# Antibody Fv mutants against a Mesorhizobium TonB family protein

The site on this TonB family protein from Mesorhizobium posed a mixed chemical problem. Its helical surface and neighbouring loops placed aliphatic side chains among acidic and basic ones, so a binder had to cover nonpolar surface while accommodating charges that are costly to take out of water. None of these antibodies was made or assayed; all structures and binding effects were computed.

Target sequence: MSAAIYACWKPPPGTAGMSLTLRFSLRRNGTLIGKPRATFSDLGTDSALNRAFVASILEALDEALPLPFSDSMGGAIAGRMLAPRFTATFERAS

Starting Fv: VH: QVQLQESGPGLVKPSETLSLTCTVSGFSGILYFFHWVRQAPGKGLEWLGVIYSLDITFYNTPFTSRLTISVDTSKNQFSLKLSSVTAADTAVYYCARAKGWAIEHWGQGTLVTVSS VL: EIVLTQSPDFQSVTPKEKVTITCRASQSVSTDLHWYQQKPDQSPKLLIKHASQLMSGIPSRFSGSGSGTDFTLTINSLEAEDAATYYCQQSKTYRSTFGQGTKLEIK

Predicted starting complex, target first:
């Protein structure tokens, strides 16, 4: 489910260690119901970088949605609360 | 097919507020990335700012005190207000939509002249 | 702020020739660099995104390359309709910037 969204996500430079849980629901056809909400975040002290981190997640949603559900998958997911966590953990060997 | 059209007054007096609206057609999504870019006569493109979903905005540094970008999703419109204008603000103003930070759709532009 | 410096500012070119335009960034933008074409009295048009991805409907004579700080737009057999001003744009940071532009004229 979330793998398609994560595949579209490019966390901004300097955001390693930041995380955010984004809460949203999808229609049967894989489109959003209402605006997503952040229900947990662990961000830094630079407010512009924090906003850029959130913006990158919204861009990943825009790229990935609508998710191409089969009829059975759409029925199982429709209206359910989804809460994927986005964590910028990529570190080259250091 | 996404289309954007700028509208607003073509003439603004110095020290007043330049106010423009961009009407978006062919787009009804909840997520959006809308930009304003301007071009002074005979000059290059100047990025002004962007508004993302959840009212997240970023403004080009020289404009942070004068520029406001807002959106009315119920009307599929987003707007620009630039306060305290001078002749240096005379330009063609473009509204635009990005995907992946690349600006794929541009309005046709509207000339705004700042003159007494 | 990331400054993009294009070269040349102007170039007078002959049809069928290869044209190379460069864009240099003041710091690394990875591959977050995009190219636009603007013909007189028209809106800009996205040609290439992410350094090298040619947009649908753009002729294959256009190509882009580079990463980091040095980027190139190439037109491999110039056509008369390619007379325009070309801009690079970086989106590595949340405050995007444009290069100053490169004007191509037909000789």
């Amino acid at each position: 489910m979330s793998a398609a969204i994560y595949a579209c996500w490019k966390p901004p430079p300097g955001t390693a260690g930041m995380s955010l849980t984004l809460r949203f629901s999808l229609r049967r056809n894989g489109t959003l119901i209402g605006k997503p909400r952040a229900t947990f975040s662990d961000l830094g002290t630079d407010s512009a970088l924090n906003r850029a981190f959130v913006a990158s997640i919204l861009e990943a949603l825009d790229e990935a949605l609508p998710l191409p559900f089969s009829d059975s998958m759409g029925g199982a997911i429709a209206g359910r609360m989804l809460a994927p966590r986005f964590t910028a953990t990529f570190e080259r060997a250091s | 097919q996404v289309q954007l059209q700028e509208s607003g007054p073509g003439l603004v007096k110095p020290s007043e507020t330049l106010s423009l609206t961009c009407t978006v057609s062919g787009f009804s999504g909840i997520l959006y990335f809308f930009h304003w870019v301007r071009q002074a006569p005979g000059k290059g493109l100047e990025w002004l700012g962007v508004i993302y979903s959840l009212d997240i905005t970023f403004y080009n540094t020289p404009f942070t005190s004068r520029l406001t970008i807002s959106v009315d999703t119920s009307k599929n419109q987003f707007s620009l207000k630039l306060s305290s204008v001078t002749a240096a603000d005379t330009a063609v103003y473009y509204c635009a939509r990005a995907k992946g930070w690349a600006i794929e759709h541009w309005g046709q532009g509207t000339l705004v002249t700042v003159s007494s | 702020e990331i400054v993009l410096t294009q070269s040349p500012d102007f170039q007078s070119v002959t049809p069928k020739e290869k044209v190379t335009i460069t864009c240099r960034a003041s710091q690394s933008v990875s591959t977050d660099l995009h190219w636009y074409q603007q013909k007189p009295d028209q809106s800009p048009k996205l040609l290439i995104k992410h350094a090298s991805q040619l947009m649908s409907g753009i002729p294959s004579r256009f190509s882009g390359s580079g990463s980091g700080t040095d980027f190139t737009l190439t037109i491999n057999s110039l056509e008369a309709e390619d007379a325009a001003t070309y801009y690079c744009q970086q989106s590595k940071t949340y405050r995007s910037t444009f290069g100053q532009g490169t004007k191509l004229e037909i000789k």

The prefixes H: and L: mark the antibody's heavy and light chains, and target residues carry no prefix. Numbering is sequential along each chain. Each mutant was built from and compared with the running best, initially the starting Fv.

## 1. H:L54F/L:Y94W

H:L54F/L:Y94W was predicted to weaken binding greatly. H:Leu54 had rested against Lys35 and Leu58, and L:Tyr94 against Ala52, but the mutant could not be placed reliably on the target. Either larger side chain may have fitted poorly.

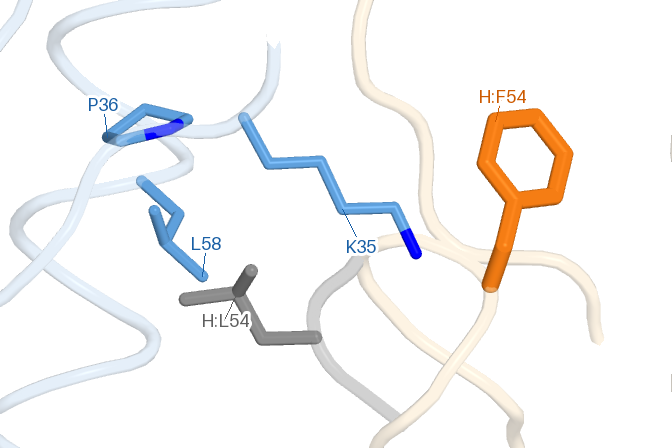
H:L54F is overlaid on the earlier pose, with the old side chain gray, the new one orange, and target Lys35, Pro36 and Leu58 blue. Only one of the repeated predictions is pictured each time, with dashes for its possible hydrogen bonds; the text goes by what most predictions agree on, which may be fewer bonds.

## 2. H:I30G

By the model, H:I30G made the Fv much less likely to bind. The isoleucine had covered Leu32, Gly34 and Lys35, and no dependable binding arrangement emerged without it. The starting interface apparently could not spare these loop contacts.

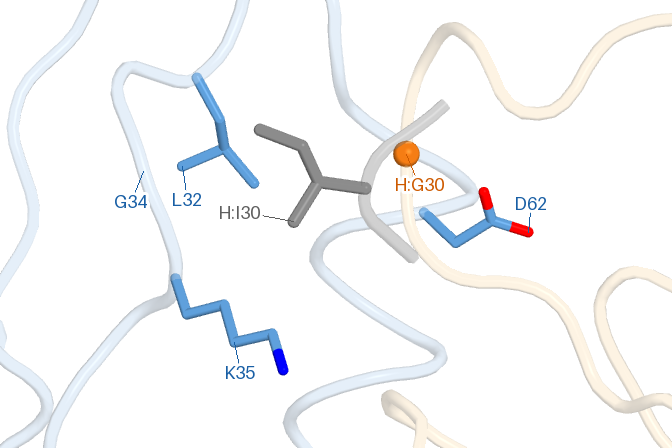
H:I30G is overlaid on the earlier pose beside Leu32, Gly34, Lys35 and Asp62.

## 3. H:W101R

H:W101R was expected to enhance affinity greatly and became the running best. Tryptophan had touched and hydrogen-bonded to Glu59; arginine kept the packing and formed a salt bridge, probably a better match for the carboxylate. L:Tyr94 also gained a hydrogen bond to Glu59 and contact with Ala55, while H:Tyr52 reached Leu58.

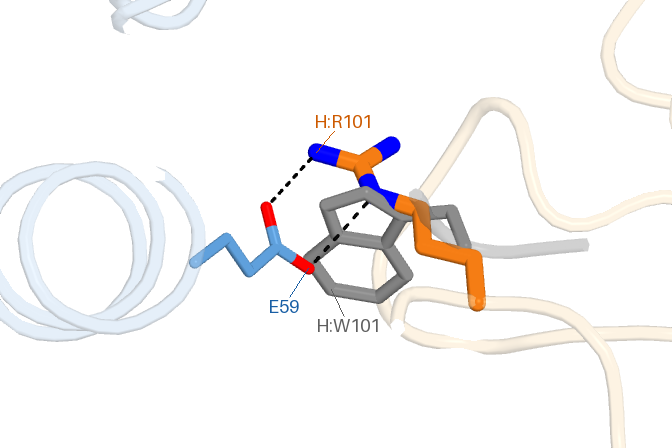
H:W101R is shown with Glu59.

## 4. H:I56Y/L:Y94H

H:I56Y/L:Y94H was predicted to weaken binding sharply. H:Ile56 had contacted Arg51 and Val54, whereas tyrosine retained only Val54. L:His94 preserved the hydrogen bond to Glu59, but H:Tyr52 lost Leu58 and H:Arg101 approached the like-charged Lys10. Neither mutation could be blamed individually.

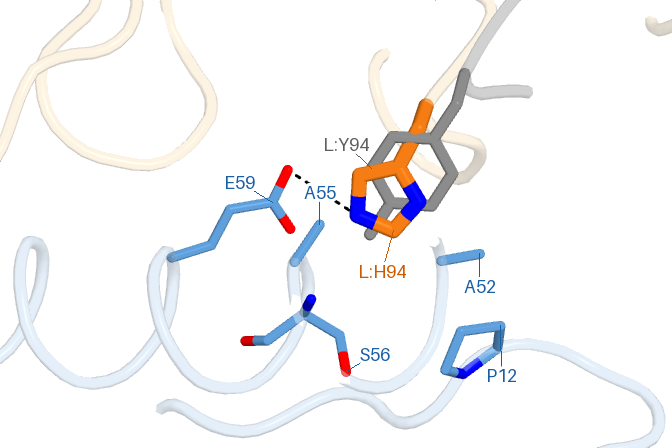
L:Y94H is shown with Pro12, Ala52, Ala55, Ser56 and Glu59.

## 5. H:I56M/H:K99R

A large reduction in affinity was expected for H:I56M/H:K99R. Methionine added Ala55 and Leu58 to the isoleucine's partners. Where H:Lys99 had only grazed Asp62, arginine made a salt bridge to it and hydrogen bonds to the Asp62 and Leu65 backbone. Although H:Thr57 lost its backbone hydrogen bond to Arg51, the contacts did not explain so large a penalty.

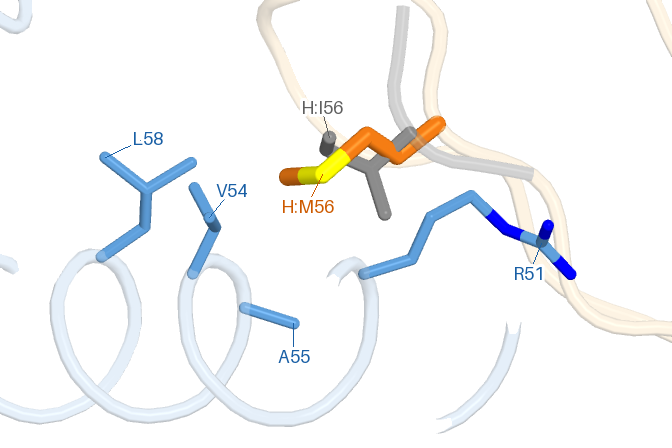
H:I56M is shown with Arg51, Val54, Ala55 and Leu58.

## 6. L:Y94T

The L:Y94T mutant was less likely to bind, by the model. Tyrosine had spanned Ala52, Ala55 and Glu59, hydrogen-bonding to Glu59 and the Ser56 backbone, while the shorter threonine reached only Ala52. In this background, gains elsewhere, including a salt bridge from L:Asp32 to Lys10, apparently did not compensate.

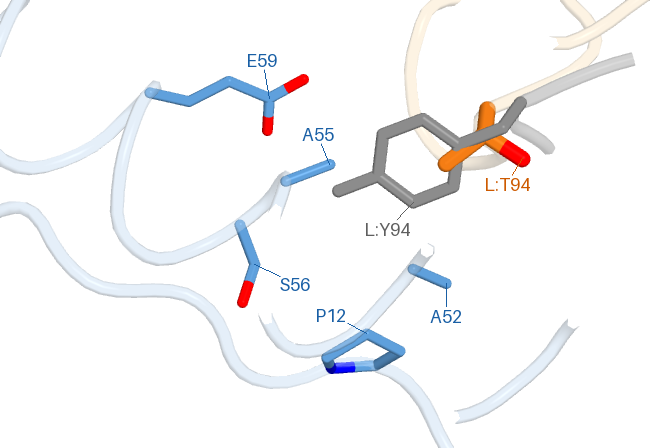
L:Y94T is shown with Pro12, Ala52, Ala55, Ser56 and Glu59.

## 7. H:R101G/L:Y94R

H:R101G/L:Y94R left predicted affinity essentially unchanged and was not retained. Glycine gave up the heavy-chain salt bridge to Glu59, while L:Arg94 formed one in place of the tyrosine's hydrogen bond and still contacted Ala52 and Ala55. This suggested that either chain could supply the positive partner for Glu59.

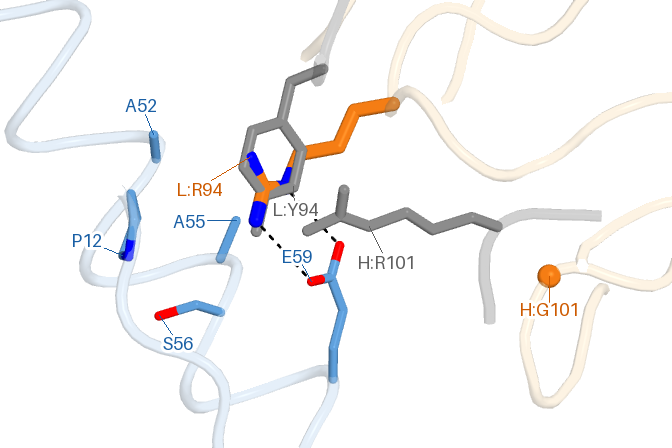
L:Y94R and H:R101G are shown with Pro12, Ala52, Ala55, Ser56 and Glu59.

## 8. H:I56W

H:I56W was expected to reduce affinity. Tryptophan met the same residues as isoleucine, Arg51 and Val54, while H:Leu54 lost Lys35 and H:Lys99 gained hydrogen bonds to the target backbone. The large ring found no additional partner and may have suited this helical surface less well than a compact, branched side chain.

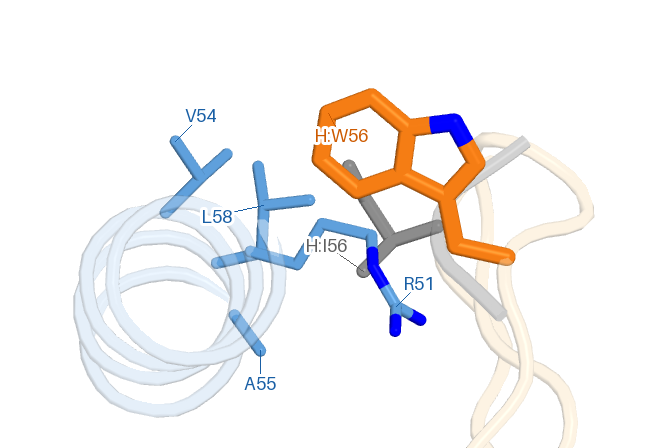
H:I56W is shown with Arg51, Val54, Ala55 and Leu58.

## 9. H:I30G

H:I30G, now on the H:W101R background, was predicted to strengthen binding and was carried forward. Glycine only skimmed the loop that isoleucine had covered, and L:Tyr94 lost its hydrogen bond to Glu59. However, H:Leu31 and H:Ser53 reached Leu58, and H:Lys99 bonded to the Asp62 backbone. Only H:Arg101 distinguished this mutant from mutant 2, so its salt bridge may have anchored the Fv while the trimmed loop resettled.

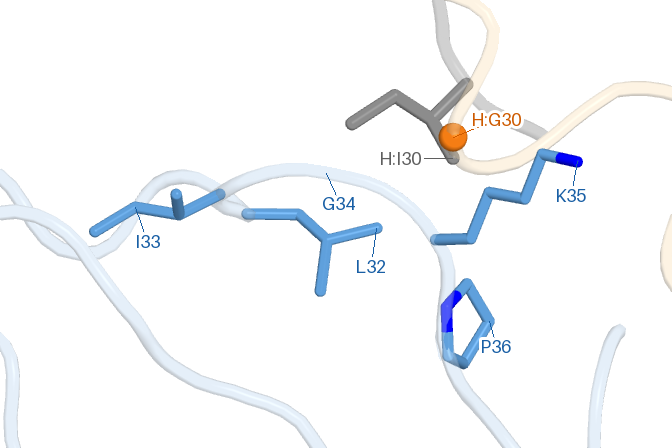
H:I30G is shown with Leu32, Ile33, Gly34, Lys35 and Pro36.

## 10. H:G30D/H:I56Y

By the model, H:G30D/H:I56Y was far less likely to bind. Aspartate lay against Gly34 and Lys35 without forming a salt bridge, and tyrosine kept the contacts with Arg51 and Val54. H:Phe58 lost Ala55, and H:Lys99 lost a salt bridge to Asp62. An unpaired charge, aromatic bulk or both could have been responsible.

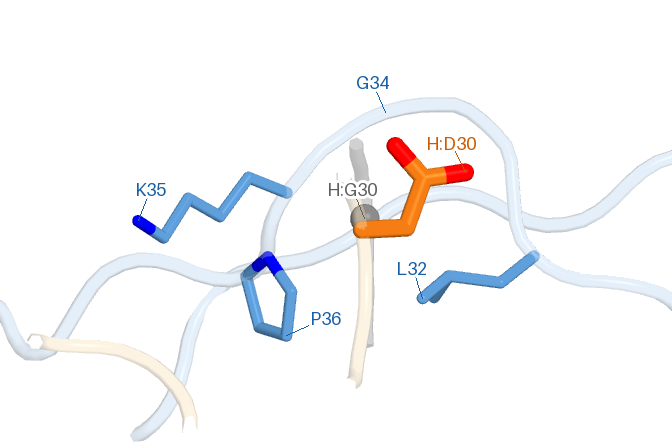
H:G30D is shown with Leu32, Gly34, Lys35 and Pro36.

## 11. L:K92Y

L:K92Y made no appreciable difference to predicted binding and was not kept. Neither lysine nor tyrosine touched the target consistently, which fitted a position outside the interface.

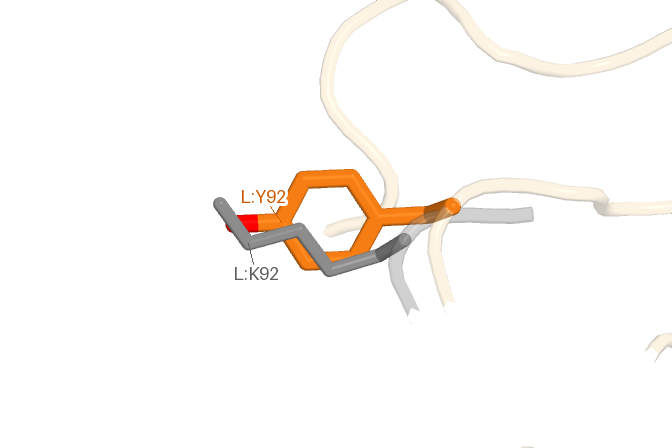
L:K92Y is shown with no target residue near enough to draw.

## 12. H:L54I/H:I56L

H:L54I/H:I56L was predicted to weaken binding severely. H:Ile54 kept Leu58, H:Leu56 added Ala55 to Arg51 and Val54, and H:Ser53 lost Leu58. These small differences scarcely explained the result. Since both mutations exchanged isomers, side-chain branching probably mattered at one or both positions.

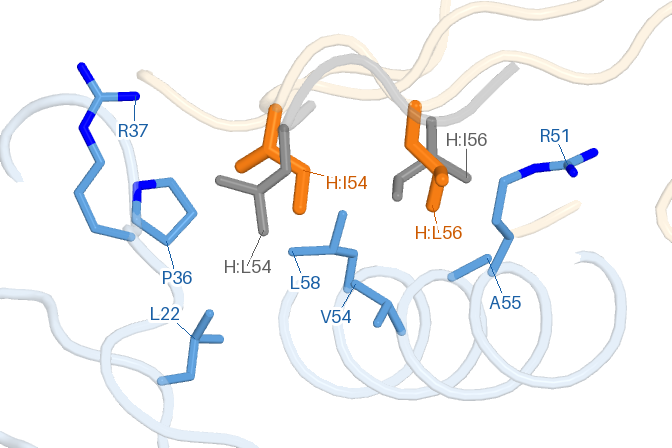
H:L54I/H:I56L is shown with Leu22, Pro36, Arg37, Arg51, Val54, Ala55 and Leu58.

## 13. H:F33I/L:Y94T

H:F33I/L:Y94T was expected to enhance affinity, and both mutations entered the running best. H:Ile33 kept the phenylalanine's contacts with Glu59 and Asp62 but released Leu58. L:Thr94 still touched Ala52, giving up Ala55 and a hydrogen bond to the Ala52 backbone. Elsewhere, H:Lys99 gained hydrogen bonds to the backbone of Glu63 and Leu65, and H:Arg101 to that of Lys10.

The smaller pair may have let CDR-H3 seat better. Threonine may also have cost less than in mutant 6, because the tyrosine's bond to Glu59 was already gone. H:F33I was not examined alone.

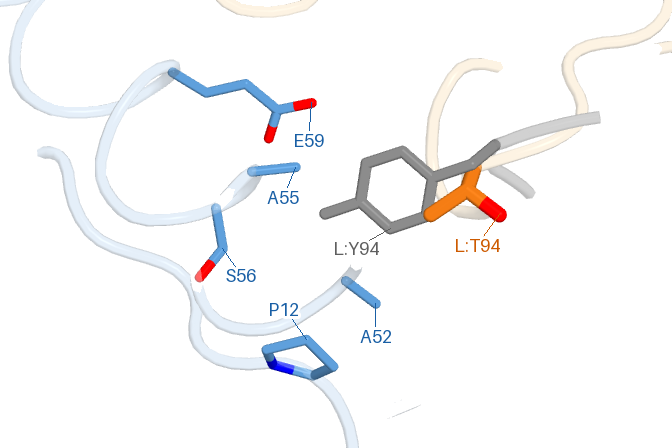
L:Y94T is shown with Pro12, Ala52, Ala55, Ser56 and Glu59.

## 14. H:I33F/H:Y52H

Much weaker binding was predicted for H:I33F/H:Y52H. Phenylalanine gained Ala55 and Leu58 but left Asp62. H:Tyr52 had covered Ala55, Leu58 and Glu59 and hydrogen-bonded to Glu59, whereas histidine touched only Leu58. H:Leu31 also lost Leu58 and Leu61. Losing the tyrosine's reach plausibly contributed, although the two mutations were not separated.

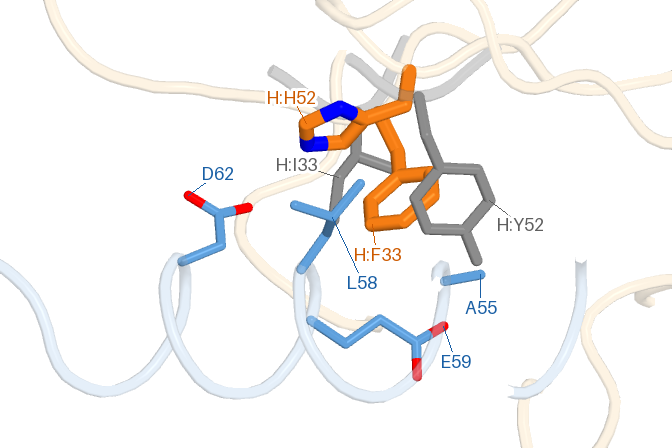
H:I33F/H:Y52H is shown with Ala55, Leu58, Glu59 and Asp62.

## 15. L:T94S

With L:T94S, the Fv was about as likely to bind, by the model, and threonine was kept. Serine made only glancing contact with Ala52, while H:Ile56 gained contact with Arg51. The threonine methyl group therefore seemed dispensable.

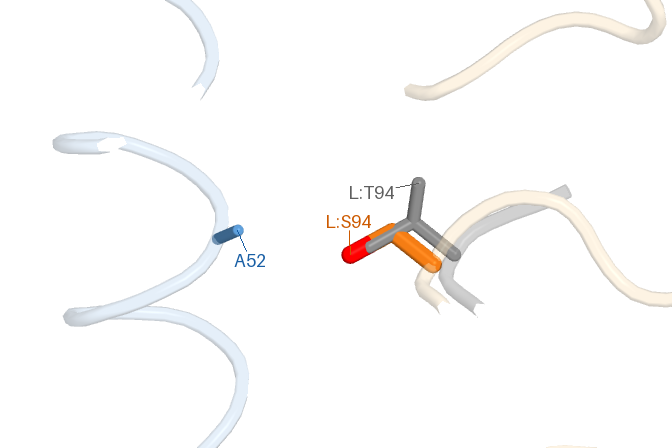
L:T94S is shown with Ala52.

## 16. H:K99Y

H:K99Y was expected to reduce affinity. Lysine had donated hydrogen bonds to the backbone of Asp62, Glu63 and Leu65, whereas tyrosine merely brushed Asp62. The salt bridge from L:Lys49 to Glu63 also disappeared. A rigid phenol probably could not replace a flexible ammonium-bearing chain among the carbonyls at the helix end.

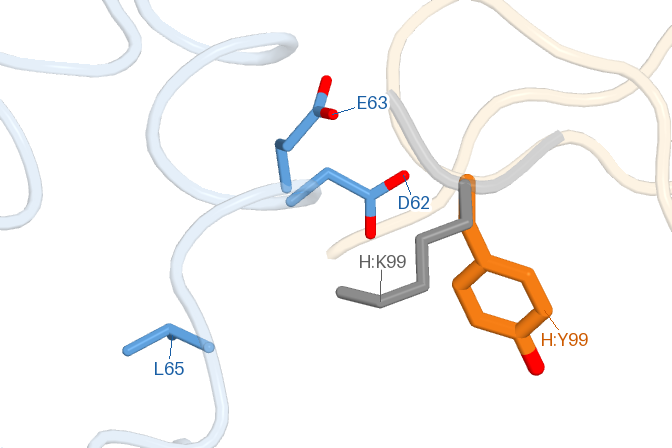
H:K99Y is shown with Asp62, Glu63 and Leu65.

## The best design and the preferences of the site

The best design carried H:I30G/H:F33I/H:W101R/L:Y94T. It had a confidently modelled interface and was predicted to be far more likely to bind than the starting Fv.

Final Fv: VH: QVQLQESGPGLVKPSETLSLTCTVSGFSGGLYIFHWVRQAPGKGLEWLGVIYSLDITFYNTPFTSRLTISVDTSKNQFSLKLSSVTAADTAVYYCARAKGRAIEHWGQGTLVTVSS VL: EIVLTQSPDFQSVTPKEKVTITCRASQSVSTDLHWYQQKPDQSPKLLIKHASQLMSGIPSRFSGSGSGTDFTLTINSLEAEDAATYYCQQSKTTRSTFGQGTKLEIK

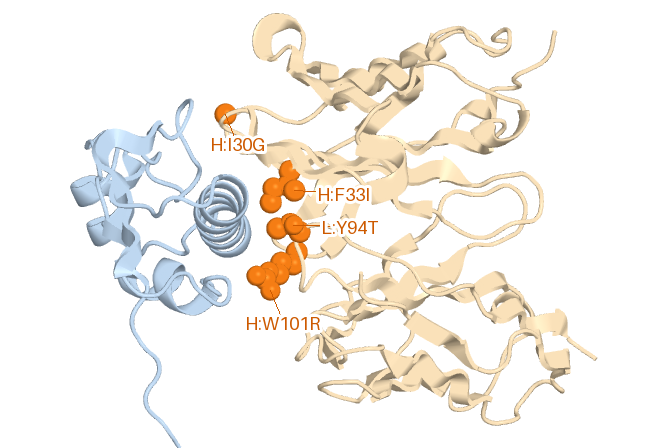
The whole complex is shown with the target pale blue, the Fv pale orange and the side chains that differ from the start as orange spheres.

The predictions favored positive charge facing the acidic residues. Arginine at H:101 paired with Glu59 and gave the largest predicted gain, although arginine at L:94 appeared able to stand in. H:Arg97 paired with Asp62 and L:Lys49 with Glu63, while H:Lys99 engaged the nearby backbone. Conversely, L:Asp32 met the basic Lys10.

On the nonpolar surface, the predictions favored fit over bulk. H:Leu31, H:Tyr52 and H:Leu54 surrounded Leu58, with the tyrosine also bonding to Glu59, while H:Ile56 covered Val54 and H:Phe58 lay across Arg51, Ala52 and Ala55. The roles of residues that were never mutated rested on modelled contacts alone. Glycine at H:30 was favored only with H:Arg101 present, and a small hydroxyl side chain at L:94 only alongside H:Gly30 and H:Ile33.

The predictions argued against tryptophan at H:56 and tyrosine at H:99. Every other replacement at H:52, H:54 or H:56, as well as aspartate at H:30, also fared badly, though only in double mutants. Extra contacts alone were a poor guide to predicted affinity, and the same mutation could reverse its effect in a different background.